# Side-chain preferences at a response regulator surface

An arginine projects from a helix of the target, a response regulator from a Candidatus Competibacteraceae bacterium, beside a nonpolar patch flanked by aspartates. An 83-residue minibinder covers this site, mainly with its first helix. All structures and binding effects described here are computed, and none is measured.

Target sequence: MIYVIDDDVSIRKALQRLLQSAGLPVCIFPSGDALLATVVPVAADCLIVDMHGPDGTGLELQQRLLQMGVRAPVIFTTGFDSEETRSKARQAGAVAFFLKPVDGQALLDAINSALEQAAP

Starting binder: SPNLSEEERKRRRAMANYYMAEAGGRVFKRALSARGLGPDDVSVEVLREEFRDFLKGFGELTEEEFENAFNLFLKFLKEEFAR

In silico complex, binder last:
């Protein structure tokens, strides 16, 4: 399952359509709290997480996942690009980082790569 | 969020429309290819109305926003056939 976490309803719906157009099973959530109230991701899943700018509310979600022992790969998206945000994403163990608007093929390639590396 | 600036709201709408145009390009390439058709085998008028229907449920666009998204959709559709 691909999980998309973004607080903007239009962005969530649009990303869902984009990923579904490539044959991926997708669920969307407005927040990390909404995600974790519904499901605990597994290593075969992949998360596409909006970082919400330099303060990194998506980084908080990834820290919670790590503390829970969740091994699902995380890809970050952001409307704000800086060396600080890129460094924070790398330190948190994200497998990829994209500035919005994300190139759809690049996002699909990153998802497929993450899922292949998670396979035993 | 009700506290977003007008500029940020416009950027978010444009971003969502960009993703929808790209999704449309992929969906419509697959549909046309299944019928043995290329991107030039369907009139622009038919593609416009089908793309408008594809956007139902994603919010209201101004005519300018729709035309911009439709032009991106046509670009993505041609790119999909060029792969």
């Amino acid at each position: 399952m691909i999980y998309v976490i973004d607080d903007d309803v239009s962005i969530r719906k649009a990303l869902q359509r984009l990923l579904q157009s490539a044959g991926l099973p997708v669920c969307i959530f407005p927040s990390g709290d909404a995600l974790l109230a519904t499901v605990v991701p597994v290593a075969a899943d992949c998360l596409i997480v909006d970082m919400h700018g330099p303060d990194g509310t998506g980084l908080e979600l990834q820290q919670r996942l790590l503390q829970m022992g969740v091994r699902a790969p995380v890809i970050f998206t952001t409307g704000f690009d800086s060396e600080e945000t890129r460094s924070k994403a790398r330190q948190a163990g994200a497998v990829a980082f994209f500035l919005k608007p994300v190139d759809g093929q690049a996002l699909l390639d990153a998802i497929n790569s993450a899922l292949e590396q998670a396979a035993p | 969020s009700p506290n977003l600036s007008e500029e940020e709201r416009k950027r978010r709408r444009a971003m969502a429309n960009y993703y929808m145009a790209e999704a449309g390009g992929r969906v419509f390439k697959r549909a046309l290819s299944a019928r043995g058709l290329g991107p030039d085998d369907v009139s622009v008028e038919v593609l416009r109305e089908e793309f408008r229907d594809f956007l139902k449920g994603f919010g209201e666009l101004t005519e300018e926003e729709f035309e911009n998204a439709f032009n991106l959709f046509l670009k993505f559709l041609k790119e999909e056939f060029a792969r």

Each mutant is made from the best design so far and compared with it. Mutations are always in the binder.

## The rim and the binder's loops

What happens to predicted binding with Val27Glu and Glu79Arg is that it rises sharply. Val27, in helix 1, only grazes target Ser21, whereas Glu27 rests against it and forms a salt bridge with target Arg17. In helix 3, Glu79 has no lasting contact, but Arg79 pairs with target Asp103. Binder Phe58 also gains contact with target Ser10 and Ala14. Charge complementarity is the likely explanation, though neither mutation can be credited alone. Both are carried forward.

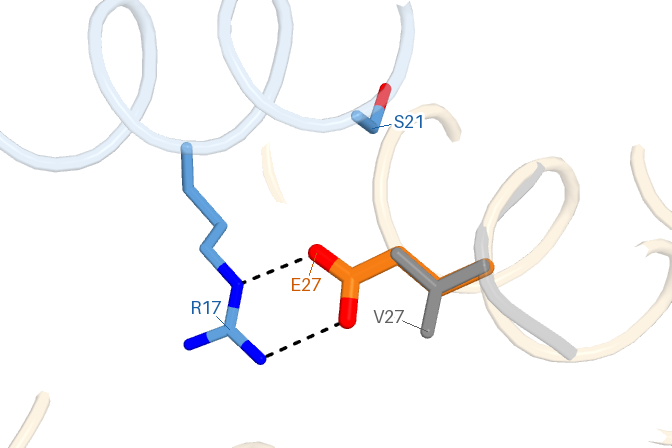
Val27Glu beside target Arg17 and Ser21, with the old side chain gray, the new one orange and target residues blue. In every panel, a dashed line is a polar contact in that particular model; the text counts only contacts that most of the models share.

Against the target, Leu61Met makes for an essentially unchanged binder in the model. Neither side chain at this loop position makes steady contact with the target, so the exchange probably has little to act on. Leu61 stays.

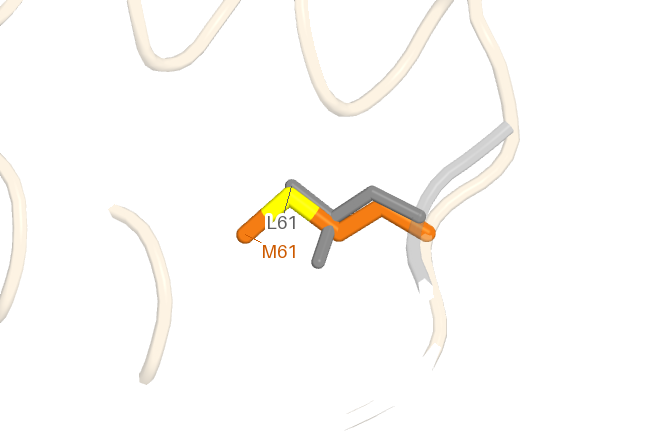
Leu61Met, with no target residue close enough to be drawn.

The predicted effect of Arg30Thr on binding is about neutral. Arg30, in helix 1, hydrogen-bonds to the backbone of target Ser21, which the shorter threonine does not reach. Binder Tyr19 also loses contact with target Pro101. The hydrogen bond appears dispensable, perhaps because water can replace it at the rim. Arg30 is retained.

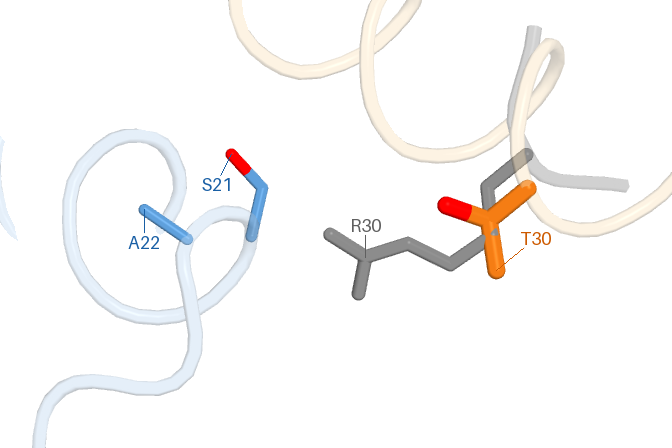
Arg30Thr near target Ser21 and Ala22.

With Ser1Asn, computed binding stays about where it was. The backbone of the N-terminal serine hydrogen-bonds to target Asp7, while asparagine holds no steady contact. A bond from a mobile chain end plausibly contributes little, and the mutation is not adopted.

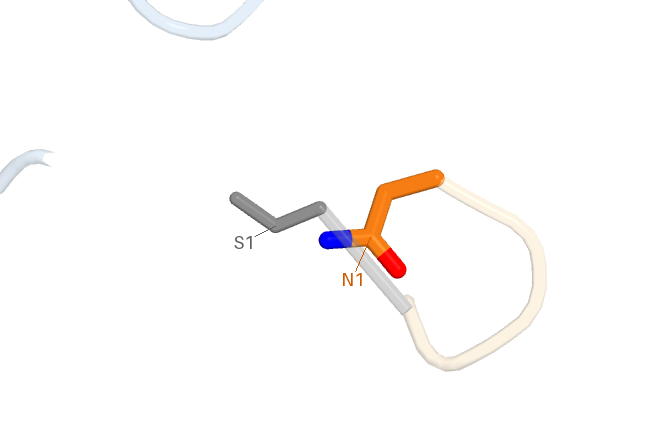
Ser1Asn, with the old binder laid onto the new pose and no target residue near enough to draw.

## Along the binder's first helix

Ala16Met with Glu27Leu makes for a worse predicted binder. Ala16 sits against target Ser10 and Ile11, and methionine trades Ile11 for target Ala14. Leu27 still meets target Ser21 but cannot form the salt bridge to Arg17. Elsewhere, binder Arg12 loses its bridge to target Asp7 and its packing against Asp8, and binder Phe58 leaves target Ser10. Crowding at position 16, the missing charge at 27, or both could be responsible. Neither mutation is kept.

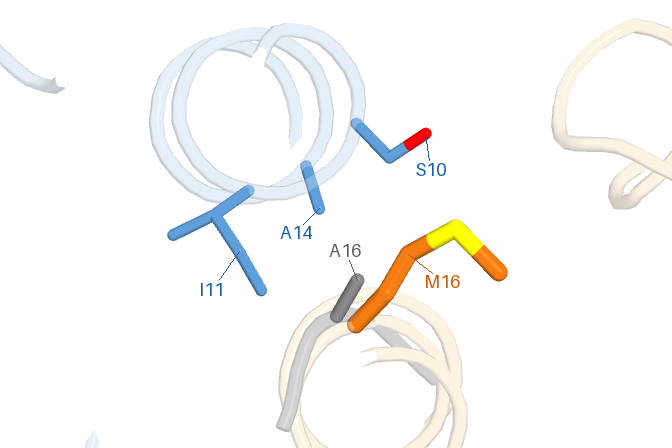
Ala16Met among target Ser10, Ile11 and Ala14.

The effect of Glu22Gln on modelled binding is favorable. Glu22 touches target Leu18 and hydrogen-bonds to the backbone of target Gly104, but it lies near the like charge of target Asp103. Glutamine keeps the hydrogen bond, though not the Leu18 contact in this model, and probably helps by removing the repulsion. Binder Arg26 also gains a hydrogen bond to target Ser21 and contacts with Ala22 and Leu108. This mutant becomes the best design so far.

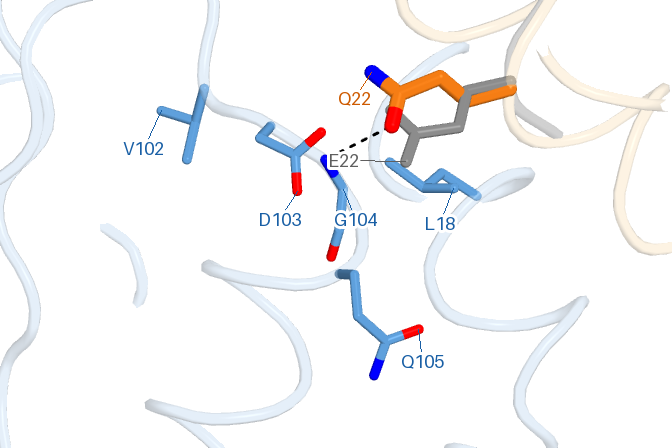
Glu22Gln with target Leu18, Asp103, Gly104 and their neighbors.

When Met15Leu, Glu27Ile and Arg83Tyr are combined, predicted binding goes down. Leu15 meets the same target residues as methionine: Ile11, Lys100 and Pro101. Ile27 keeps contact with target Ser21 but gives up the Arg17 salt bridge, and the C-terminal Tyr83 loses the contact that arginine makes with target Gln105. Binder Tyr19 also parts from target Pro101. The lost bridge is a plausible cause but is not isolated, and all three mutations are dropped.

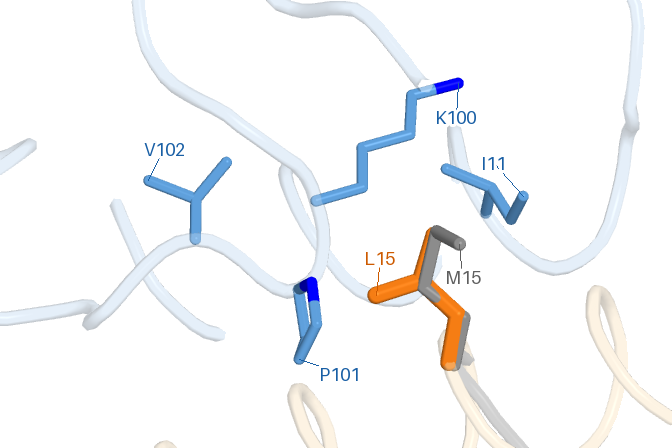
Met15Leu facing target Ile11, Lys100, Pro101 and Val102.

Arg12Tyr with Glu27His makes for a far worse binder in the prediction. Arg12 forms salt bridges with target Asp7 and Asp8 and lies against Ile11, while Glu27 pairs with target Arg17. The mutant cannot be placed reliably on the target, so its contacts are unknown. Neither replacement supplies the original charge, which suggests that losing ion pairs at both ends of the site is costly. The mutant is discarded.

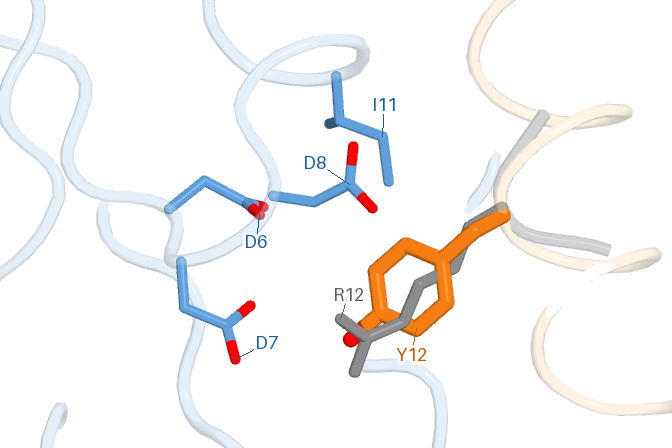
Arg12Tyr, laid onto the earlier design's pose, near target Asp7, Asp8 and Ile11.

## The nonpolar patch and its borders

The computed effect of Met15Ile on binding is favorable. Both side chains contact target Ile11, Lys100 and Pro101, and binder Arg26 even loses its hydrogen bond to target Gln105 and its contact with Leu108. The contacts therefore do not explain the gain, although the stiffer, branched isoleucine may fit this surface better. Ile15 is carried forward.

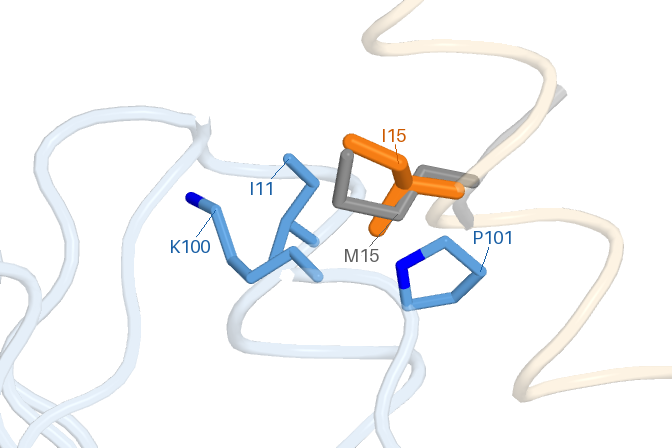
Met15Ile against target Ile11, Lys100 and Pro101.

What happens to expected binding with Ala16Asn is that it falls steeply. Asparagine keeps alanine's contact with target Ser10 but loses Ile11. Binder Tyr18 gains contact with target Asp103, but packing is lost between binder Arg12 and target Asp8, binder Tyr19 and target Leu18, and binder Phe58 and target Ser10. A larger, polar group here seems to disturb the close approach of the helices. Ala16 stays.

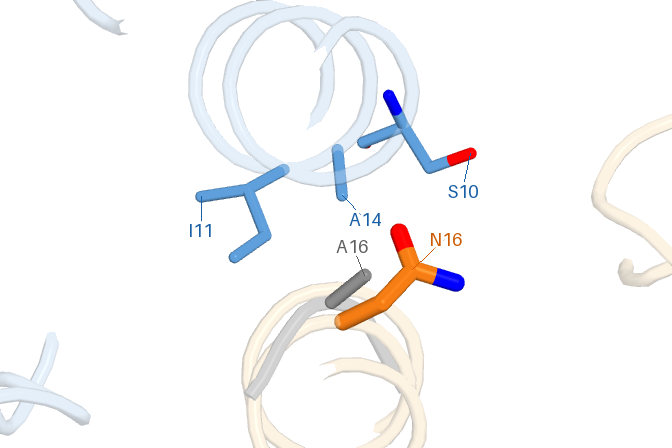
Ala16Asn beside target Ser10, Ile11 and Ala14.

Together, Arg26Ile, Phe58Trp and Gly59Met make for a better predicted binder. Ile26 retains contact with target Ser21 but gives up arginine's hydrogen bond to it and its contact with target Ala22. Binder Glu27 now hydrogen-bonds to that serine. In the loop, Trp58 covers target Ser10, Lys13 and Ala14, as phenylalanine does, and Met59 brushes Ser10 where glycine has no steady contact. The larger ring may bury more surface, but the contributions cannot be separated. All three mutations enter the best design so far.

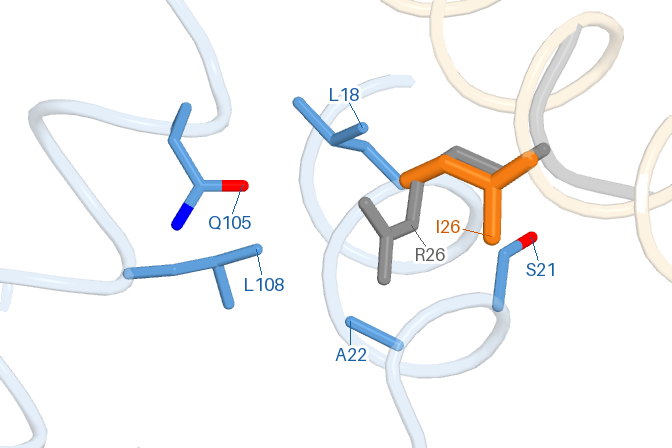
Arg26Ile near target Leu18, Ser21, Ala22, Gln105 and Leu108.

The effect of Arg30Met on predicted binding is roughly neutral. Methionine loses the hydrogen bond to the backbone of target Ser21 and only skims that residue. As with threonine, the result suggests that this bond matters little. Arg30 remains.

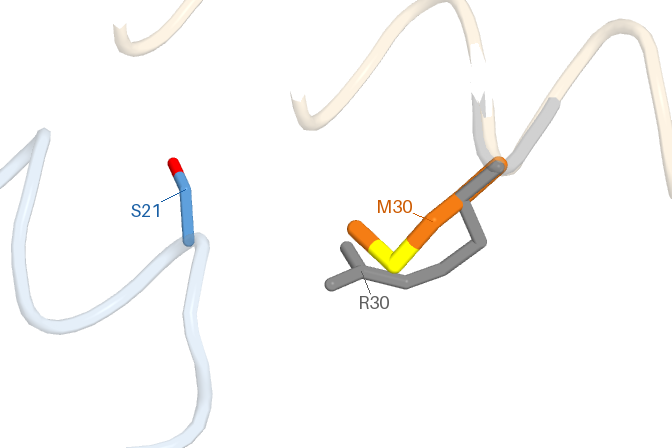
Arg30Met next to target Ser21.

With Ser1Pro and Tyr19Ile, modelled binding goes down. Serine and proline at position 1 both make only glancing contact with target Asp7. Tyr19, by contrast, fills the patch formed by target Ile11, Ala14, Leu15, Leu18, Pro101 and Val102, and hydrogen-bonds to the Val102 backbone. Isoleucine reaches only Ala14, Leu15 and Leu18. Binder Gln22 picks up a bond to that backbone but loses the contact with target Leu18 that it has in the best design so far. The missing tyrosine is the likelier cause, though it is not tested alone here. Neither mutation is retained.

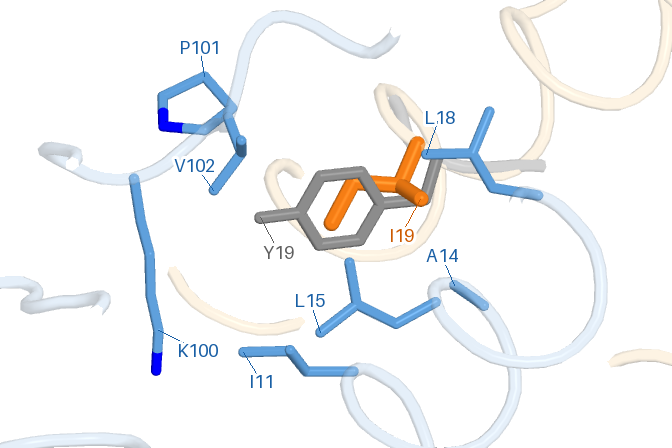
Tyr19Ile among target Ile11, Ala14, Leu15, Leu18, Pro101 and Val102.

Against the target, Tyr19Lys makes for a far worse binder as computed. No dependable bound arrangement emerges, so lysine's contacts cannot be described. The mutation removes the ring and its hydroxyl and puts a charge opposite a nonpolar patch, where burial would probably be expensive. Tyr19 is kept.

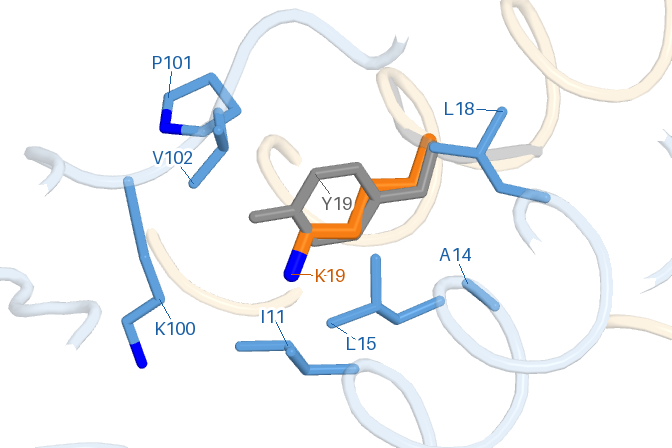
Tyr19Lys, laid onto the earlier design's pose, with target Ile11, Leu15, Leu18, Pro101 and Val102.

The predicted effect of Ala16Glu on binding is detrimental. Like asparagine, glutamate touches target Ser10 but not Ile11. Packing is also lost between binder Arg12 and target Asp8, binder Tyr19 and target Ile11, and binder Trp58 and target Ser10. Nonpolar, polar and charged replacements have all lost the Ile11 contact, which points to size as the shared problem. Alanine is retained.

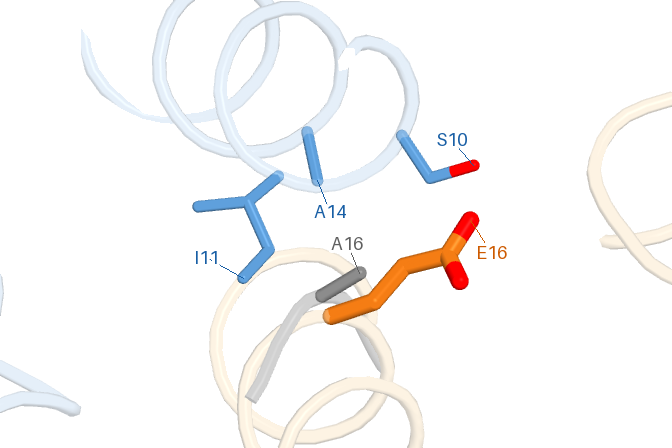
Ala16Glu facing target Ser10, Ile11 and Ala14.

What happens to predicted binding with Tyr19Gln and Glu27Trp is that it goes down. Gln19 preserves the hydrogen bond to the backbone of target Val102, but its packing shrinks to Pro101. Trp27 lies against target Ser21 without glutamate's hydrogen bond to it or the salt bridge to Arg17. Binder Gln22 gains a bond to the target Val102 backbone and contact with Asp103, and binder Ile26 reaches target Leu18. These additions apparently fail to offset the losses, and both mutations are left behind.

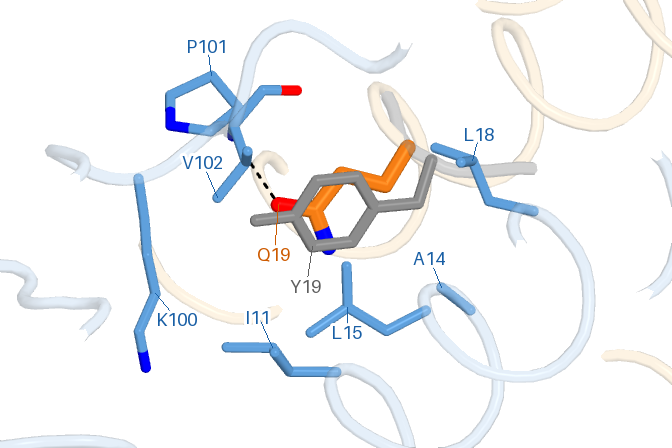
Tyr19Gln with target Ile11, Ala14, Leu15, Leu18, Pro101 and Val102.

Ile15Met with Arg30Phe makes for a worse binder in the model. Methionine touches the same target residues as isoleucine, namely Ile11, Lys100 and Pro101. Phe30 loses the hydrogen bond to target Ser21 and makes only marginal contact there, while binder Tyr19 loses target Leu18. The earlier single mutants implicate the return to methionine, although a cost from phenylalanine cannot be excluded. Neither mutation is adopted.

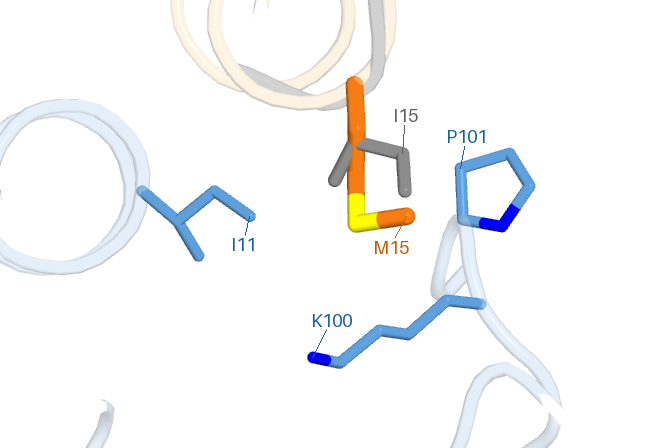
Ile15Met beside target Ile11, Lys100 and Pro101.

## The whole interface

The overall best design carries Met15Ile, Glu22Gln, Arg26Ile, Val27Glu, Phe58Trp, Gly59Met and Glu79Arg. It is predicted to bind far better than the starting design, and its interface is modelled with confidence.

Final binder: SPNLSEEERKRRRAIANYYMAQAGGIEFKRALSARGLGPDDVSVEVLREEFRDFLKGWMELTEEEFENAFNLFLKFLKREFAR

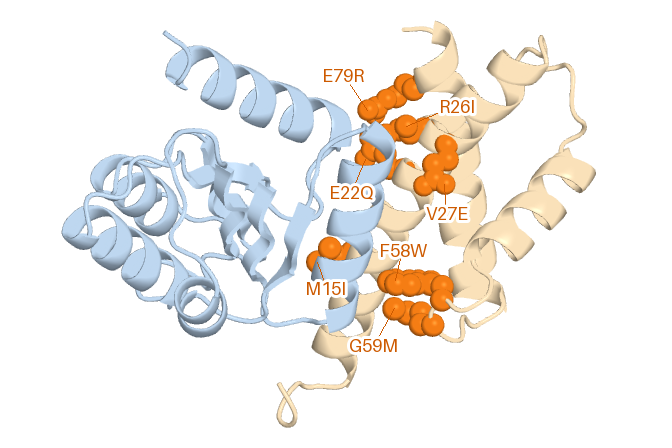
The final complex, with the target pale blue, the binder pale orange and side chains that differ from the start as orange spheres.

At the center, the predictions favor tyrosine at binder position 19, which both fills the nonpolar patch and bonds to the backbone of target Val102. Beside it, they favor a small alanine at 16 against target Ser10 and Ile11, and isoleucine over methionine at 15 against target Ile11, Lys100 and Pro101.

Around this core, they favor complementary charges: Arg12 for target Asp7 and Asp8, Glu27 for target Arg17, and Arg79 for target Asp103, although each is tested only alongside other mutations. Position 22 does better with a neutral amide that bonds to the backbone of target Gly104. Ile26, Trp58 and Met59 are supported as a group, while positions 1, 30 and 61 tolerate the single mutations tried.

The predictions argue against enlarging position 16, replacing the ring at 19, placing an acid at 22 near target Asp103, and giving up the charges at 12 and 27.